# Side-chain edits to a minibinder against a Bacteroidales flavodoxin family protein

The binder covers a mostly helical surface of its target, a flavodoxin family protein from Bacteroidales. The surface joins a stretch near the N-terminus of the sequence shown to a stretch near its C-terminus, mixing charged side chains with aromatic and aliphatic ones. A 74-residue minibinder meets it with three helices.

Target sequence: MKNRIKRYNGFNNTVMKIVIINSSPRRKGNTSKLCDAFCKGVMATDKNPDITTVFLNELNFKGCQSCFACKLRGSKQYGRCSLNDELTTILTAVNEADCLVFASPIYLMDVNSSAKAFLERLCFSLGSYEVGYRSLATKKAHVVTIYTMNANKEFAPVEAMNNVDMFLGHIFSPPQRLCSYDTYQFSDYSKYVVDVFNEAEKAKQRENQFPKDLHKAYTLGADTATAYLKKTE

Starting binder sequence: SFILDYFGVDEDDMDEDEEEFARQAEELYQEFVRKARAAGPKNKDRHLELWLEMMKRAKAAHEEMMARKARKAQ

Predicted complex (target, then binder):
Amino acid sequence: MKNRIKRYNGFNNTVMKIVIINSSPRRKGNTSKLCDAFCKGVMATDKNPDITTVFLNELNFKGCQSCFACKLRGSKQYGRCSLNDELTTILTAVNEADCLVFASPIYLMDVNSSAKAFLERLCFSLGSYEVGYRSLATKKAHVVTIYTMNANKEFAPVEAMNNVDMFLGHIFSPPQRLCSYDTYQFSDYSKYVVDVFNEAEKAKQRENQFPKDLHKAYTLGADTATAYLKKTE
Amino acid sequence: SFILDYFGVDEDDMDEDEEEFARQAEELYQEFVRKARAAGPKNKDRHLELWLEMMKRAKAAHEEMMARKARKAQ
Repeated sequence: MKNRIKRYNGFNNTVMKIVIINSSPRRKGNTSKLCDAFCKGVMATDKNPDITTVFLNELNFKGCQSCFACKLRGSKQYGRCSLNDELTTILTAVNEADCLVFASPIYLMDVNSSAKAFLERLCFSLGSYEVGYRSLATKKAHVVTIYTMNANKEFAPVEAMNNVDMFLGHIFSPPQRLCSYDTYQFSDYSKYVVDVFNEAEKAKQRENQFPKDLHKAYTLGADTATAYLKKTE
Repeated sequence: SFILDYFGVDEDDMDEDEEEFARQAEELYQEFVRKARAAGPKNKDRHLELWLEMMKRAKAAHEEMMARKARKAQ
């Protein structure tokens, strides 16, 4: 079906495109709740955004396979990952987006495996080996990074998050980072062998801090939409 | 809705009590929006205060929903 948008409405081609990449395996987990709050903030400001949410763990894809097609001189694949799997259309959508939200839980002091595989396919294909390592992204998307973790702020893996933010910043724009610390991991701690955790203490942290984290995500969404609308006036 | 997700209510599979909670949650959110706008775009401390009150009231509404569901199950 051919969807053709005519210039009758002089504003049809200025729809804000947002792609949310969520690497959490849990659709109802803490990472997903922060993404939803971000979206609500956007919708409170922009009445008609184009928001696409991708749950990476529901896709069948691999990380970079080292084929180097994205580096080929004179090729249609230059700056494009040639690996054809369920990530392929997502990578195109991210490169066309006005805003990328990259949201990941912290597993073993780093983003989880699906997040890393995604970052390989996105950042290697759009990063060039031209002098100066010029980014091949078609536009400077605004970037928001969201990290959720059981660790408190003192023990957060700052270097791992800085590395992710550095590459996304190089490819697109320096990210605005949101961290949510001390997140509640288990719906019922008594079902699991988790002797090092205190459920009552984690429940207090959820009640006291997580609503503030949700508000930060909402505010980031609202501010992102505000900045976009000002830019496209 | 992020409120429904926060309290573990599945928007795609709601019973009557959950549907009422969803309506209450949406009303609380819209009240937040109106009050935050009235406070002005730069009053960030007030916006956070309003947000936290919304979440507290949503928690109370959710607890009332759970109590109603518990009575029906007896």

Every structure and outcome here comes from computational prediction, with nothing measured in an assay. A script chooses the edits, which are all in the binder. Each design is built on and compared with the incumbent, the best design up to that point.

## The start of the first helix

Carrying tryptophan in place of Phe2 and leucine in place of Phe32, design 1 is probably a far weaker binder than the starting design. Binder Phe2 originally lies against target Asp36 and Lys40, and Phe32, in the second helix, against target Tyr218. The edited binder cannot be placed with confidence. A larger ring at one site or a missing ring at the other could spoil the fit, but the two effects cannot be separated.

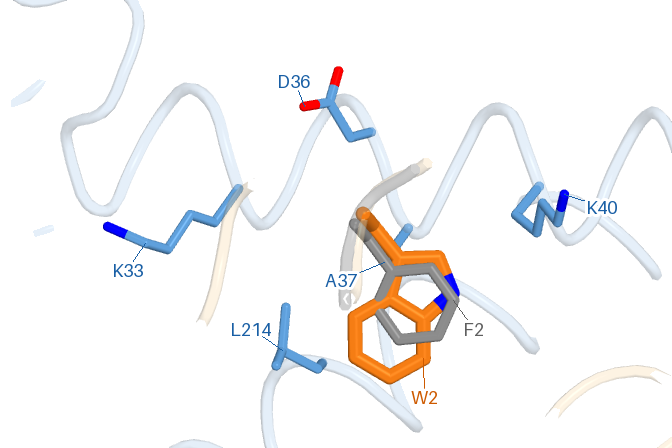
Tryptophan in place of Phe2, laid onto the earlier design's pose near target Asp36, Lys40 and Leu214, with the old side chain gray, the new one orange and target residues blue. Dashes in these pictures mark polar contacts in a single prediction; the description keeps to bonds found in a majority of the models.

In design 2, with glutamine in place of Phe2 and threonine in place of His47, the predicted change in binding is a decrease. Gln2 gives up the packing on target Asp36 and Lys40, instead touching Ala37 and hydrogen bonding to its backbone. Thr47 hydrogen bonds to target His215, which His47 only grazes. Binder Lys44 gains contact with target Thr219, while binder Tyr29 leaves target Lys40. The new polar contacts apparently do not repay the lost aromatic packing.

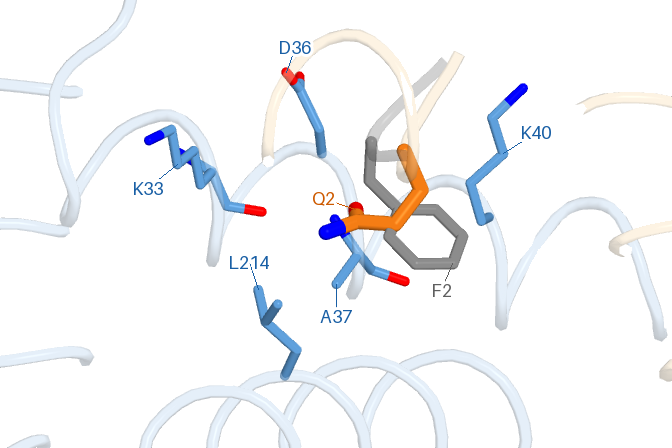
Glutamine in place of Phe2, with target Lys33, Asp36, Ala37, Lys40 and Leu214.

## The face over target Tyr218

For phenylalanine in place of Tyr29, the model expects binding to rise, and design 3 becomes the incumbent. This second-helix residue still packs on target Lys40 and Tyr218, but its hydrogen bond to Tyr218 is gone. Elsewhere, binder Phe2 gains contact with target Lys33 and Leu214, and binder Asp5 packs on target Lys28. The hydroxyl may cost more to bury than its hydrogen bond returns, or removing it may let the first helix settle closer.

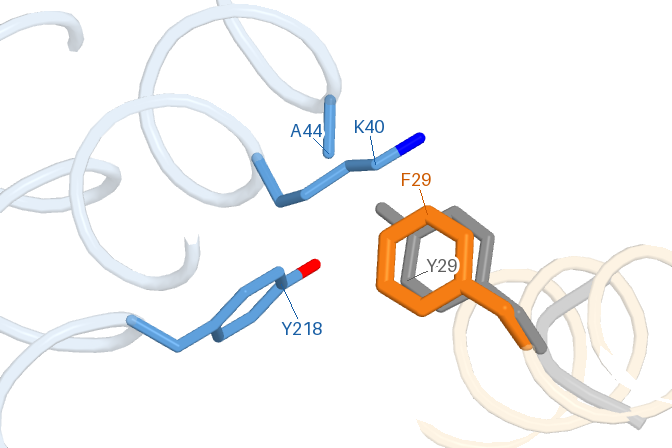
Phenylalanine in place of Tyr29, with target Lys40, Ala44 and Tyr218.

With tyrosine in place of Phe32 and lysine in place of Ala61, design 4 probably binds about as well as the incumbent, which stays. Tyr32 keeps the packing on target Tyr218 and adds a hydrogen bond to target His215. Position 61, in the third helix, has no lasting target contact with either side chain. Binder Phe2 loses its contact with target Lys33, and binder Asp5 its packing on target Lys28, which may offset the new bond.

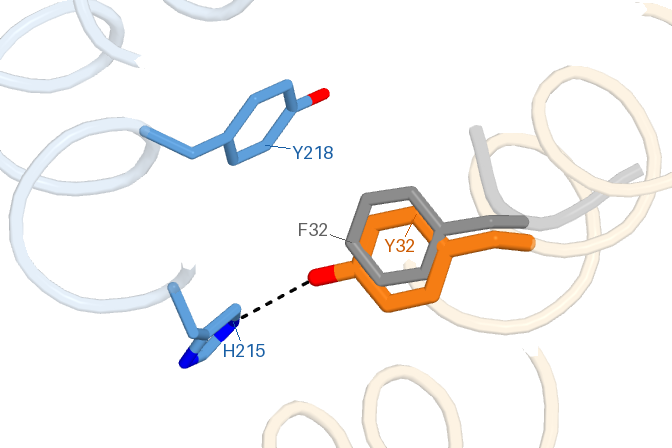
Tyrosine in place of Phe32, with target His215 and Tyr218.

For tyrosine in place of Phe32 alone, the predicted change in binding is negligible, so design 5 is not carried forward. The bond to target His215 forms again and the same first-helix contacts lapse, as does a salt bridge from binder Asp10 to target Lys28. The hydroxyl thus fits but brings no net gain here. The similar outcome of design 4 suggests that its Lys61 matters little.

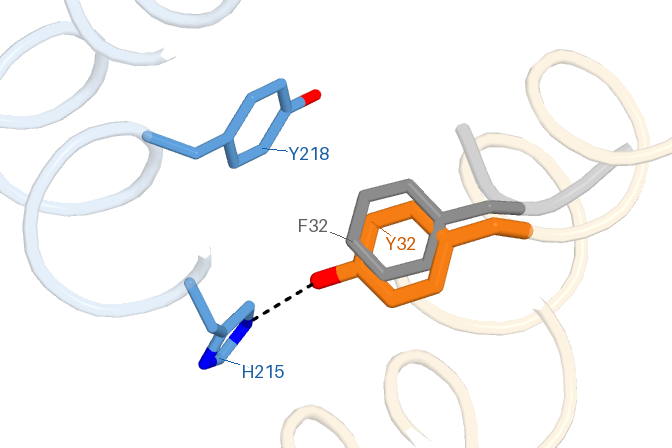
Target His215 and Tyr218 beside tyrosine in place of binder Phe32.

## The third helix and its neighbors

For tyrosine in place of both Phe32 and Trp51, in design 6, the model expects binding to fall sharply. No reliable binding position emerges. In the incumbent, Trp51 spreads across target Leu214, His215 and Tyr218 and hydrogen bonds to the backbone of target Pro211. Because Tyr32 alone is neutral, the loss points to position 51. Tyrosine is aromatic too, but probably cannot reproduce both the breadth of the indole and the placement of its NH group.

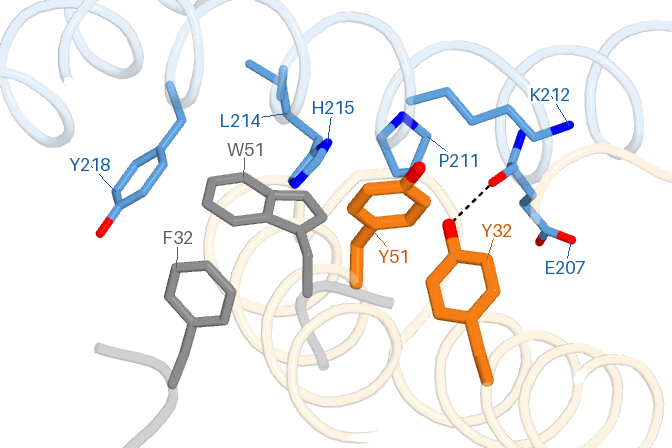
Tyrosines in place of Trp51 and Phe32, with target Pro211, Leu214, His215 and Tyr218 among the residues drawn.

Carrying isoleucine in place of Val33 and tyrosine in place of Lys59, design 7 is probably a much weaker binder than the incumbent. Its placement on the target is uncertain. Binder Val33 only brushes target Ala44 and Tyr218, whereas Lys59 makes a salt bridge with target Glu207. Tyrosine cannot supply that positive charge, though crowding by the larger isoleucine could also be responsible.

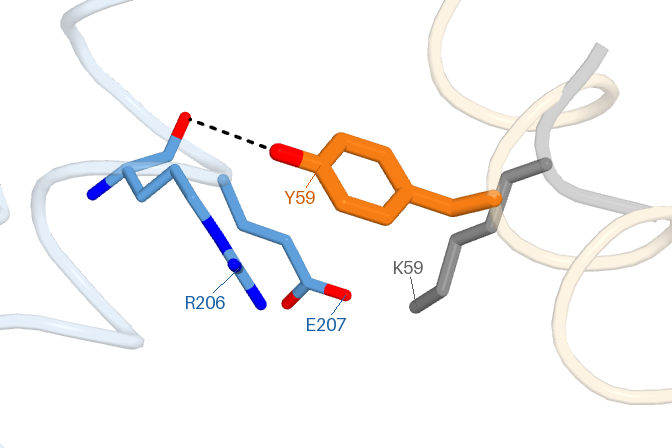
Tyrosine in place of Lys59, with target Arg206 and Glu207.

## The first helix and positions off the interface

With tyrosine in place of Phe2 and isoleucine in place of Phe32, the predicted change for design 8 is a large decrease in binding. The complex has no dependable arrangement. The incumbent's Phe2 nestles among target Lys33, Asp36, Ala37, Lys40 and Leu214, where an added hydroxyl may lack room. Isoleucine also removes the ring that rests on target Tyr218, so either edit could account for the loss.

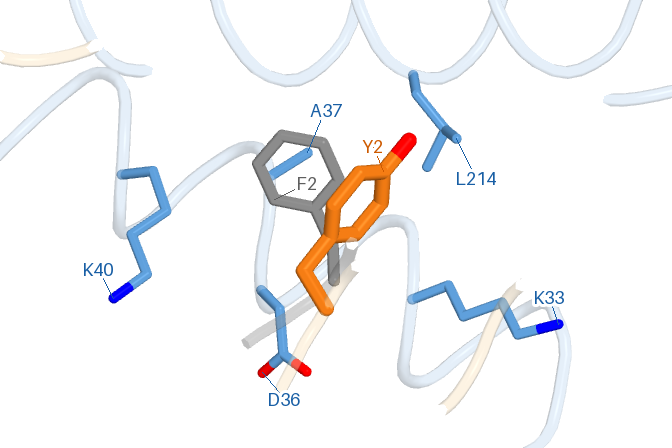
Tyrosine in place of Phe2, with target Lys33, Asp36, Ala37, Lys40 and Leu214.

For leucine in place of Lys35 and lysine in place of Arg57, the model expects binding to rise, and design 9 takes over as the incumbent. Neither position keeps steady contact with the target, before or after. Yet the backbone of binder Phe2 now hydrogen bonds to target Asp36, binder Val33 packs on target Ala44, and binder Asp5 no longer sits close to the like charge of Asp36. The effect appears indirect, perhaps a shift in how the helices sit together, and neither edit can be credited alone.

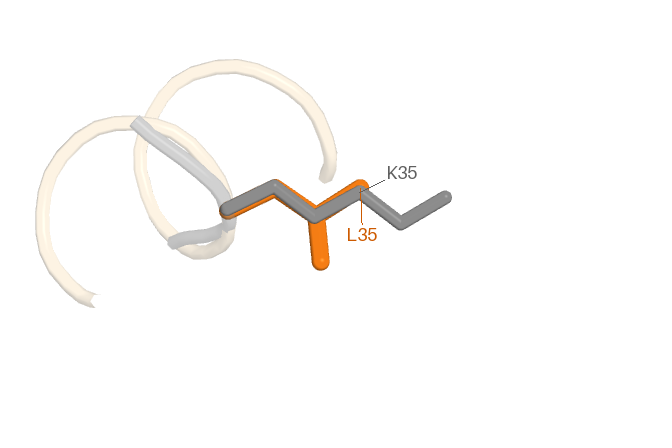
Leucine in place of Lys35, with no target residue near enough to draw.

Carrying tryptophan in place of Phe2 and threonine in place of Val33, design 10 probably binds far more weakly than the incumbent. The model cannot settle on a placement. Tryptophan may overfill the site that Phe2 occupies between target Lys33, Lys40 and Leu214, while threonine puts a polar group where valine touches target Ala44. Trp2 also features in the drop of design 1, but it is never tested alone.

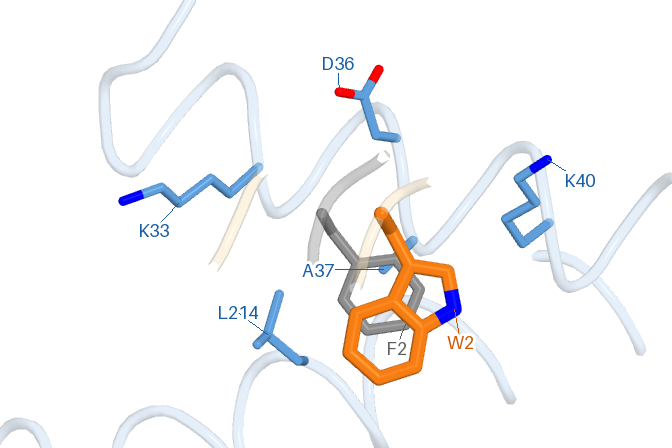
Tryptophan in place of Phe2, with target Lys33, Asp36, Ala37, Lys40 and Leu214.

For design 11, with histidine in place of Phe2 and leucine in place of Phe32, the computed change in binding is a steep decrease. Again the binder has no trustworthy position. Histidine is smaller and more polar than the ring it replaces against target Ala37 and Leu214, and leucine offers target Tyr218 no aromatic face. As in designs 1 and 8, both phenylalanines change together, so their contributions remain entangled.

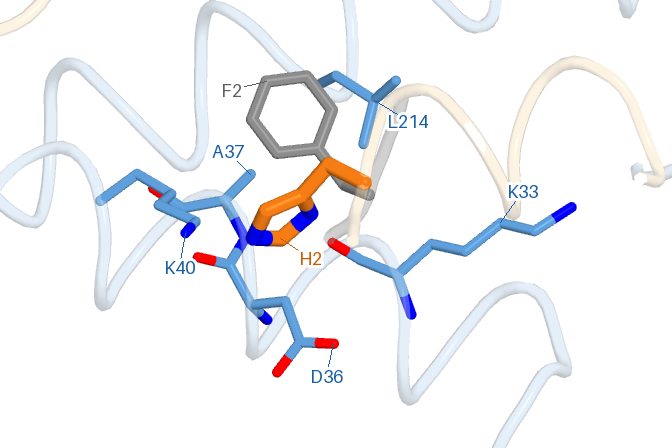
Histidine in place of Phe2, with target Lys33, Asp36, Ala37, Lys40 and Leu214.

## The target helix from Arg206 to Tyr218

For aspartate in place of Tyr6 and glutamine in place of Trp51, the model expects binding to fall steeply, and it finds no convincing complex for design 12. Binder Tyr6 normally packs on target Arg206 and Phe210 and hydrogen bonds to the Arg206 backbone. Aspartate is short and charged, a poor substitute for that ring despite the nearby arginine. Glutamine can donate a hydrogen bond, but is unlikely to cover target Leu214, His215 and Tyr218 as Trp51 does.

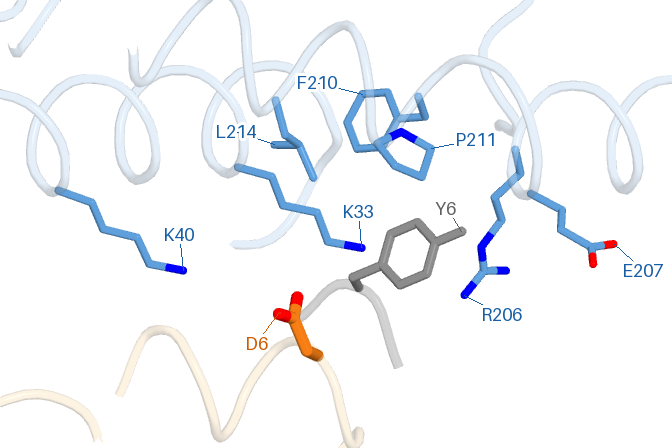
Aspartate in place of Tyr6, with target Arg206, Phe210 and Leu214 among the residues drawn.

Carrying tyrosine in place of Phe32 and serine in place of His62, design 13 is probably a stronger binder than the incumbent, and replaces it. Tyr32 again adds a hydrogen bond to target His215 while packing on Tyr218, this time with no accompanying loss of first-helix contacts. Neither residue at position 62 touches the target steadily. Since Tyr32 is neutral in design 5, the gain may reflect Ser62, the edits inherited from design 9, or their combination with the tyrosine.

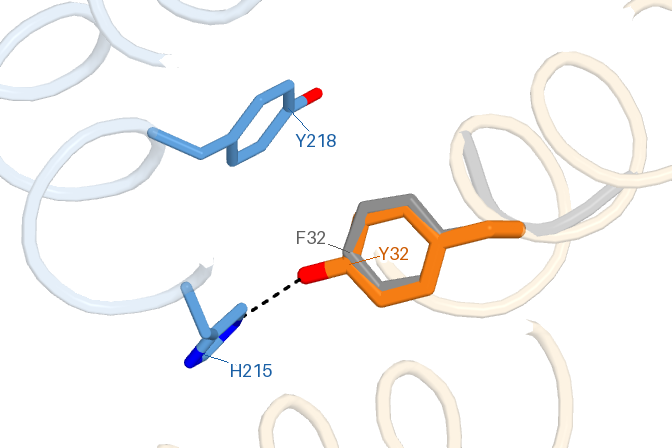
Tyrosine in place of Phe32, drawn beside target His215 and Tyr218.

With asparagine in place of Ser1 and tryptophan in place of Tyr32, the predicted change for design 14 is a large decrease in binding. Ser1 skims target Asp36, and Asn1 only skims Asp36 and Lys40. Trp32 packs on target His215 and Tyr218 but loses the hydrogen bond to His215. That loss alone is an unlikely explanation, because Phe32 also lacks the bond. The indole may be too bulky, although an effect of Asn1 is not excluded.

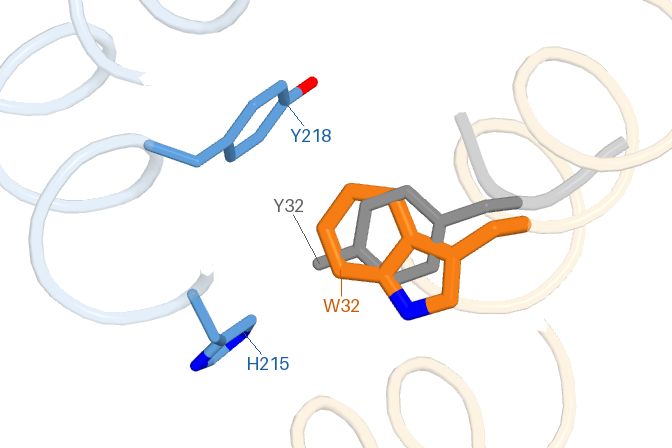
Tryptophan in place of Tyr32, with target His215 and Tyr218.

## The patch around target Lys40 and Ala44

For tryptophan in place of Phe29 and glutamine in place of Trp51, in design 15, the model expects binding to fall a long way. The binder's position is left undetermined. Trp29 may crowd the space that phenylalanine fills between target Lys40 and Tyr218. Gln51, as in design 12, removes the broad ring lying on target Leu214, His215 and Tyr218, which could be sufficient in itself.

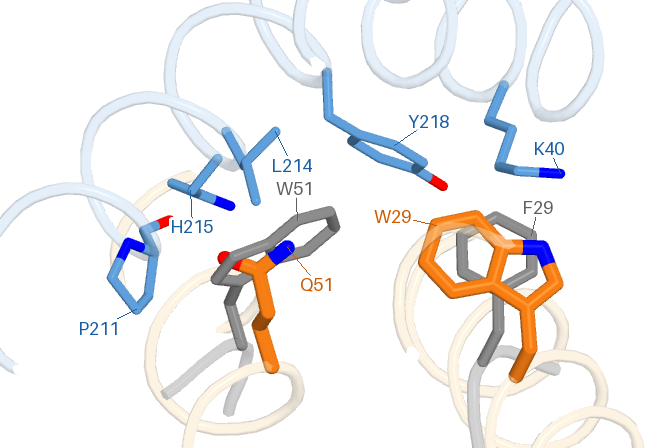
Glutamine in place of Trp51 and tryptophan in place of Phe29, with target Lys40, Pro211, Leu214, His215 and Tyr218.

Carrying leucine in place of Phe29, design 16 probably binds much like the incumbent, which is retained. Leu29 still packs on target Lys40 but no longer on Tyr218. Together with design 3, this suggests that the position needs a moderately sized nonpolar side chain against the hydrocarbon stem of the lysine, and that a ring is optional.

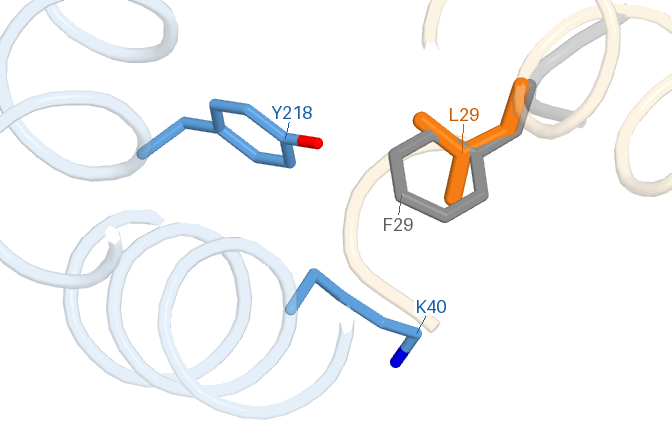
Leucine in place of Phe29, with target Lys40 and Tyr218.

For aspartate in place of Glu26 and tyrosine in place of Arg37, the computed change in binding for design 17 is a large decrease. Both sit in the second helix, where Glu26 makes glancing contact with target Lys40 and Arg37 hydrogen bonds to the backbone of target Ala44. Neither replacement holds any steady contact. Arginine's long, flexible hydrogen-bond donor seems the greater loss, but the edits are not tested separately.

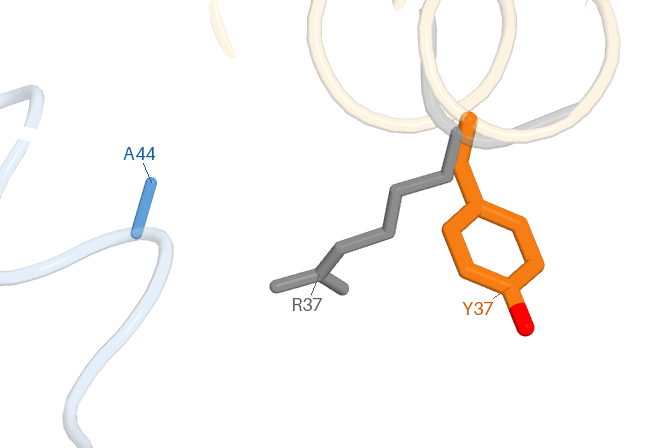
Tyrosine in place of Arg37, with target Ala44.

## The aromatic pair of the first helix

For valine in place of Phe2 and histidine in place of Tyr6, in design 18, the model expects binding to fall markedly. Val2 still touches target Ala37, Lys40 and Leu214, but loses Lys33 and Asp36, including the backbone hydrogen bond. His6 keeps the bond from its own backbone to target Arg206, but not the one to the Arg206 backbone, and trades packing on Arg206 and Phe210 for Leu214. Binder Asp5 also stops packing on target Lys28. The smaller side chains appear to leave this end of the interface underfilled.

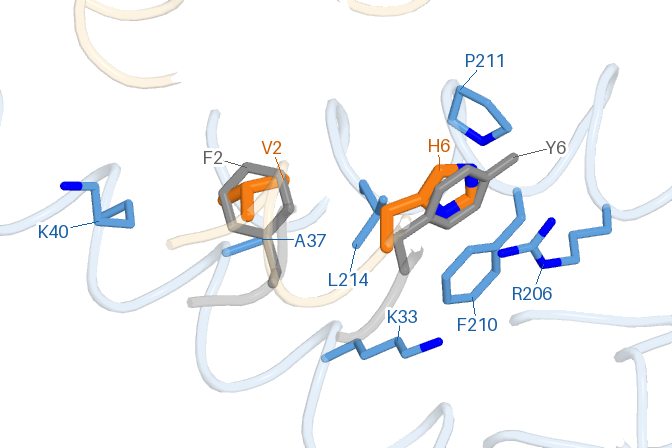
Valine in place of Phe2 and histidine in place of Tyr6, with target Lys33, Ala37, Lys40, Arg206, Phe210, Pro211 and Leu214.

## The whole interface

The best design overall is design 13, which has a confidently modelled interface and is predicted to bind far better than the starting design. It carries phenylalanine in place of Tyr29, tyrosine in place of Phe32, leucine in place of Lys35, lysine in place of Arg57 and serine in place of His62.

Final binder sequence: SFILDYFGVDEDDMDEDEEEFARQAEELFQEYVRLARAAGPKNKDRHLELWLEMMKKAKAASEEMMARKARKAQ

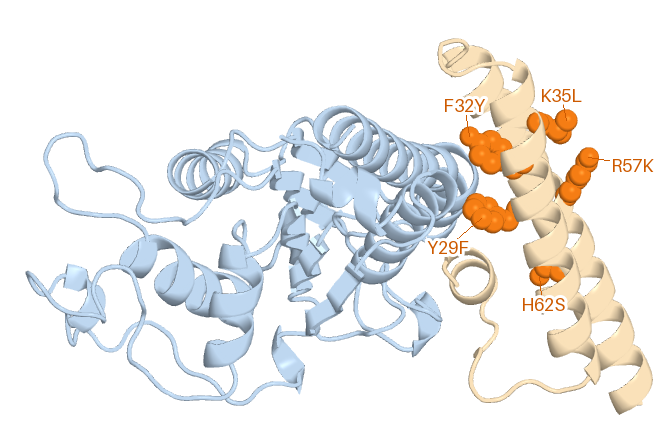
The whole final complex, with the target pale blue, the binder pale orange and side chains that differ from the start as orange spheres.

The predictions favor a core of well-fitted aromatic side chains on the binder. Trp51 covers target Leu214, His215 and Tyr218 and bonds to the Pro211 backbone. Phe2 fills the site between target Lys33, Lys40 and Leu214, and Tyr6 lies on target Arg206 and Phe210. Every design that replaces one of these fares worse, though always with a second edit present. Against target Lys40, position 29 does better with phenylalanine than tyrosine and accepts leucine. Against target Tyr218, position 32 accepts phenylalanine or tyrosine, the latter bonding to target His215.

Around this core, the favored design keeps binder Arg37 bonded to the backbone of target Ala44, with salt bridges from binder Lys59 to target Glu207 and from binder Asp10 to target Lys28. Binder Leu48, Leu52 and Met55 add nonpolar packing around target Pro211 and His215, although no edit tests them. Positions away from the target are also worth varying, since they can affect predicted binding indirectly.

The predictions discourage shrinking the core side chains at positions 2, 6 and 51, putting tryptophan at 2, 29 or 32, and using leucine or isoleucine at 32. They also discourage giving up Arg37 or Lys59, or trading aromatic packing for an extra hydrogen bond. These cautions rest on paired edits, so the blame on any single residue remains an inference.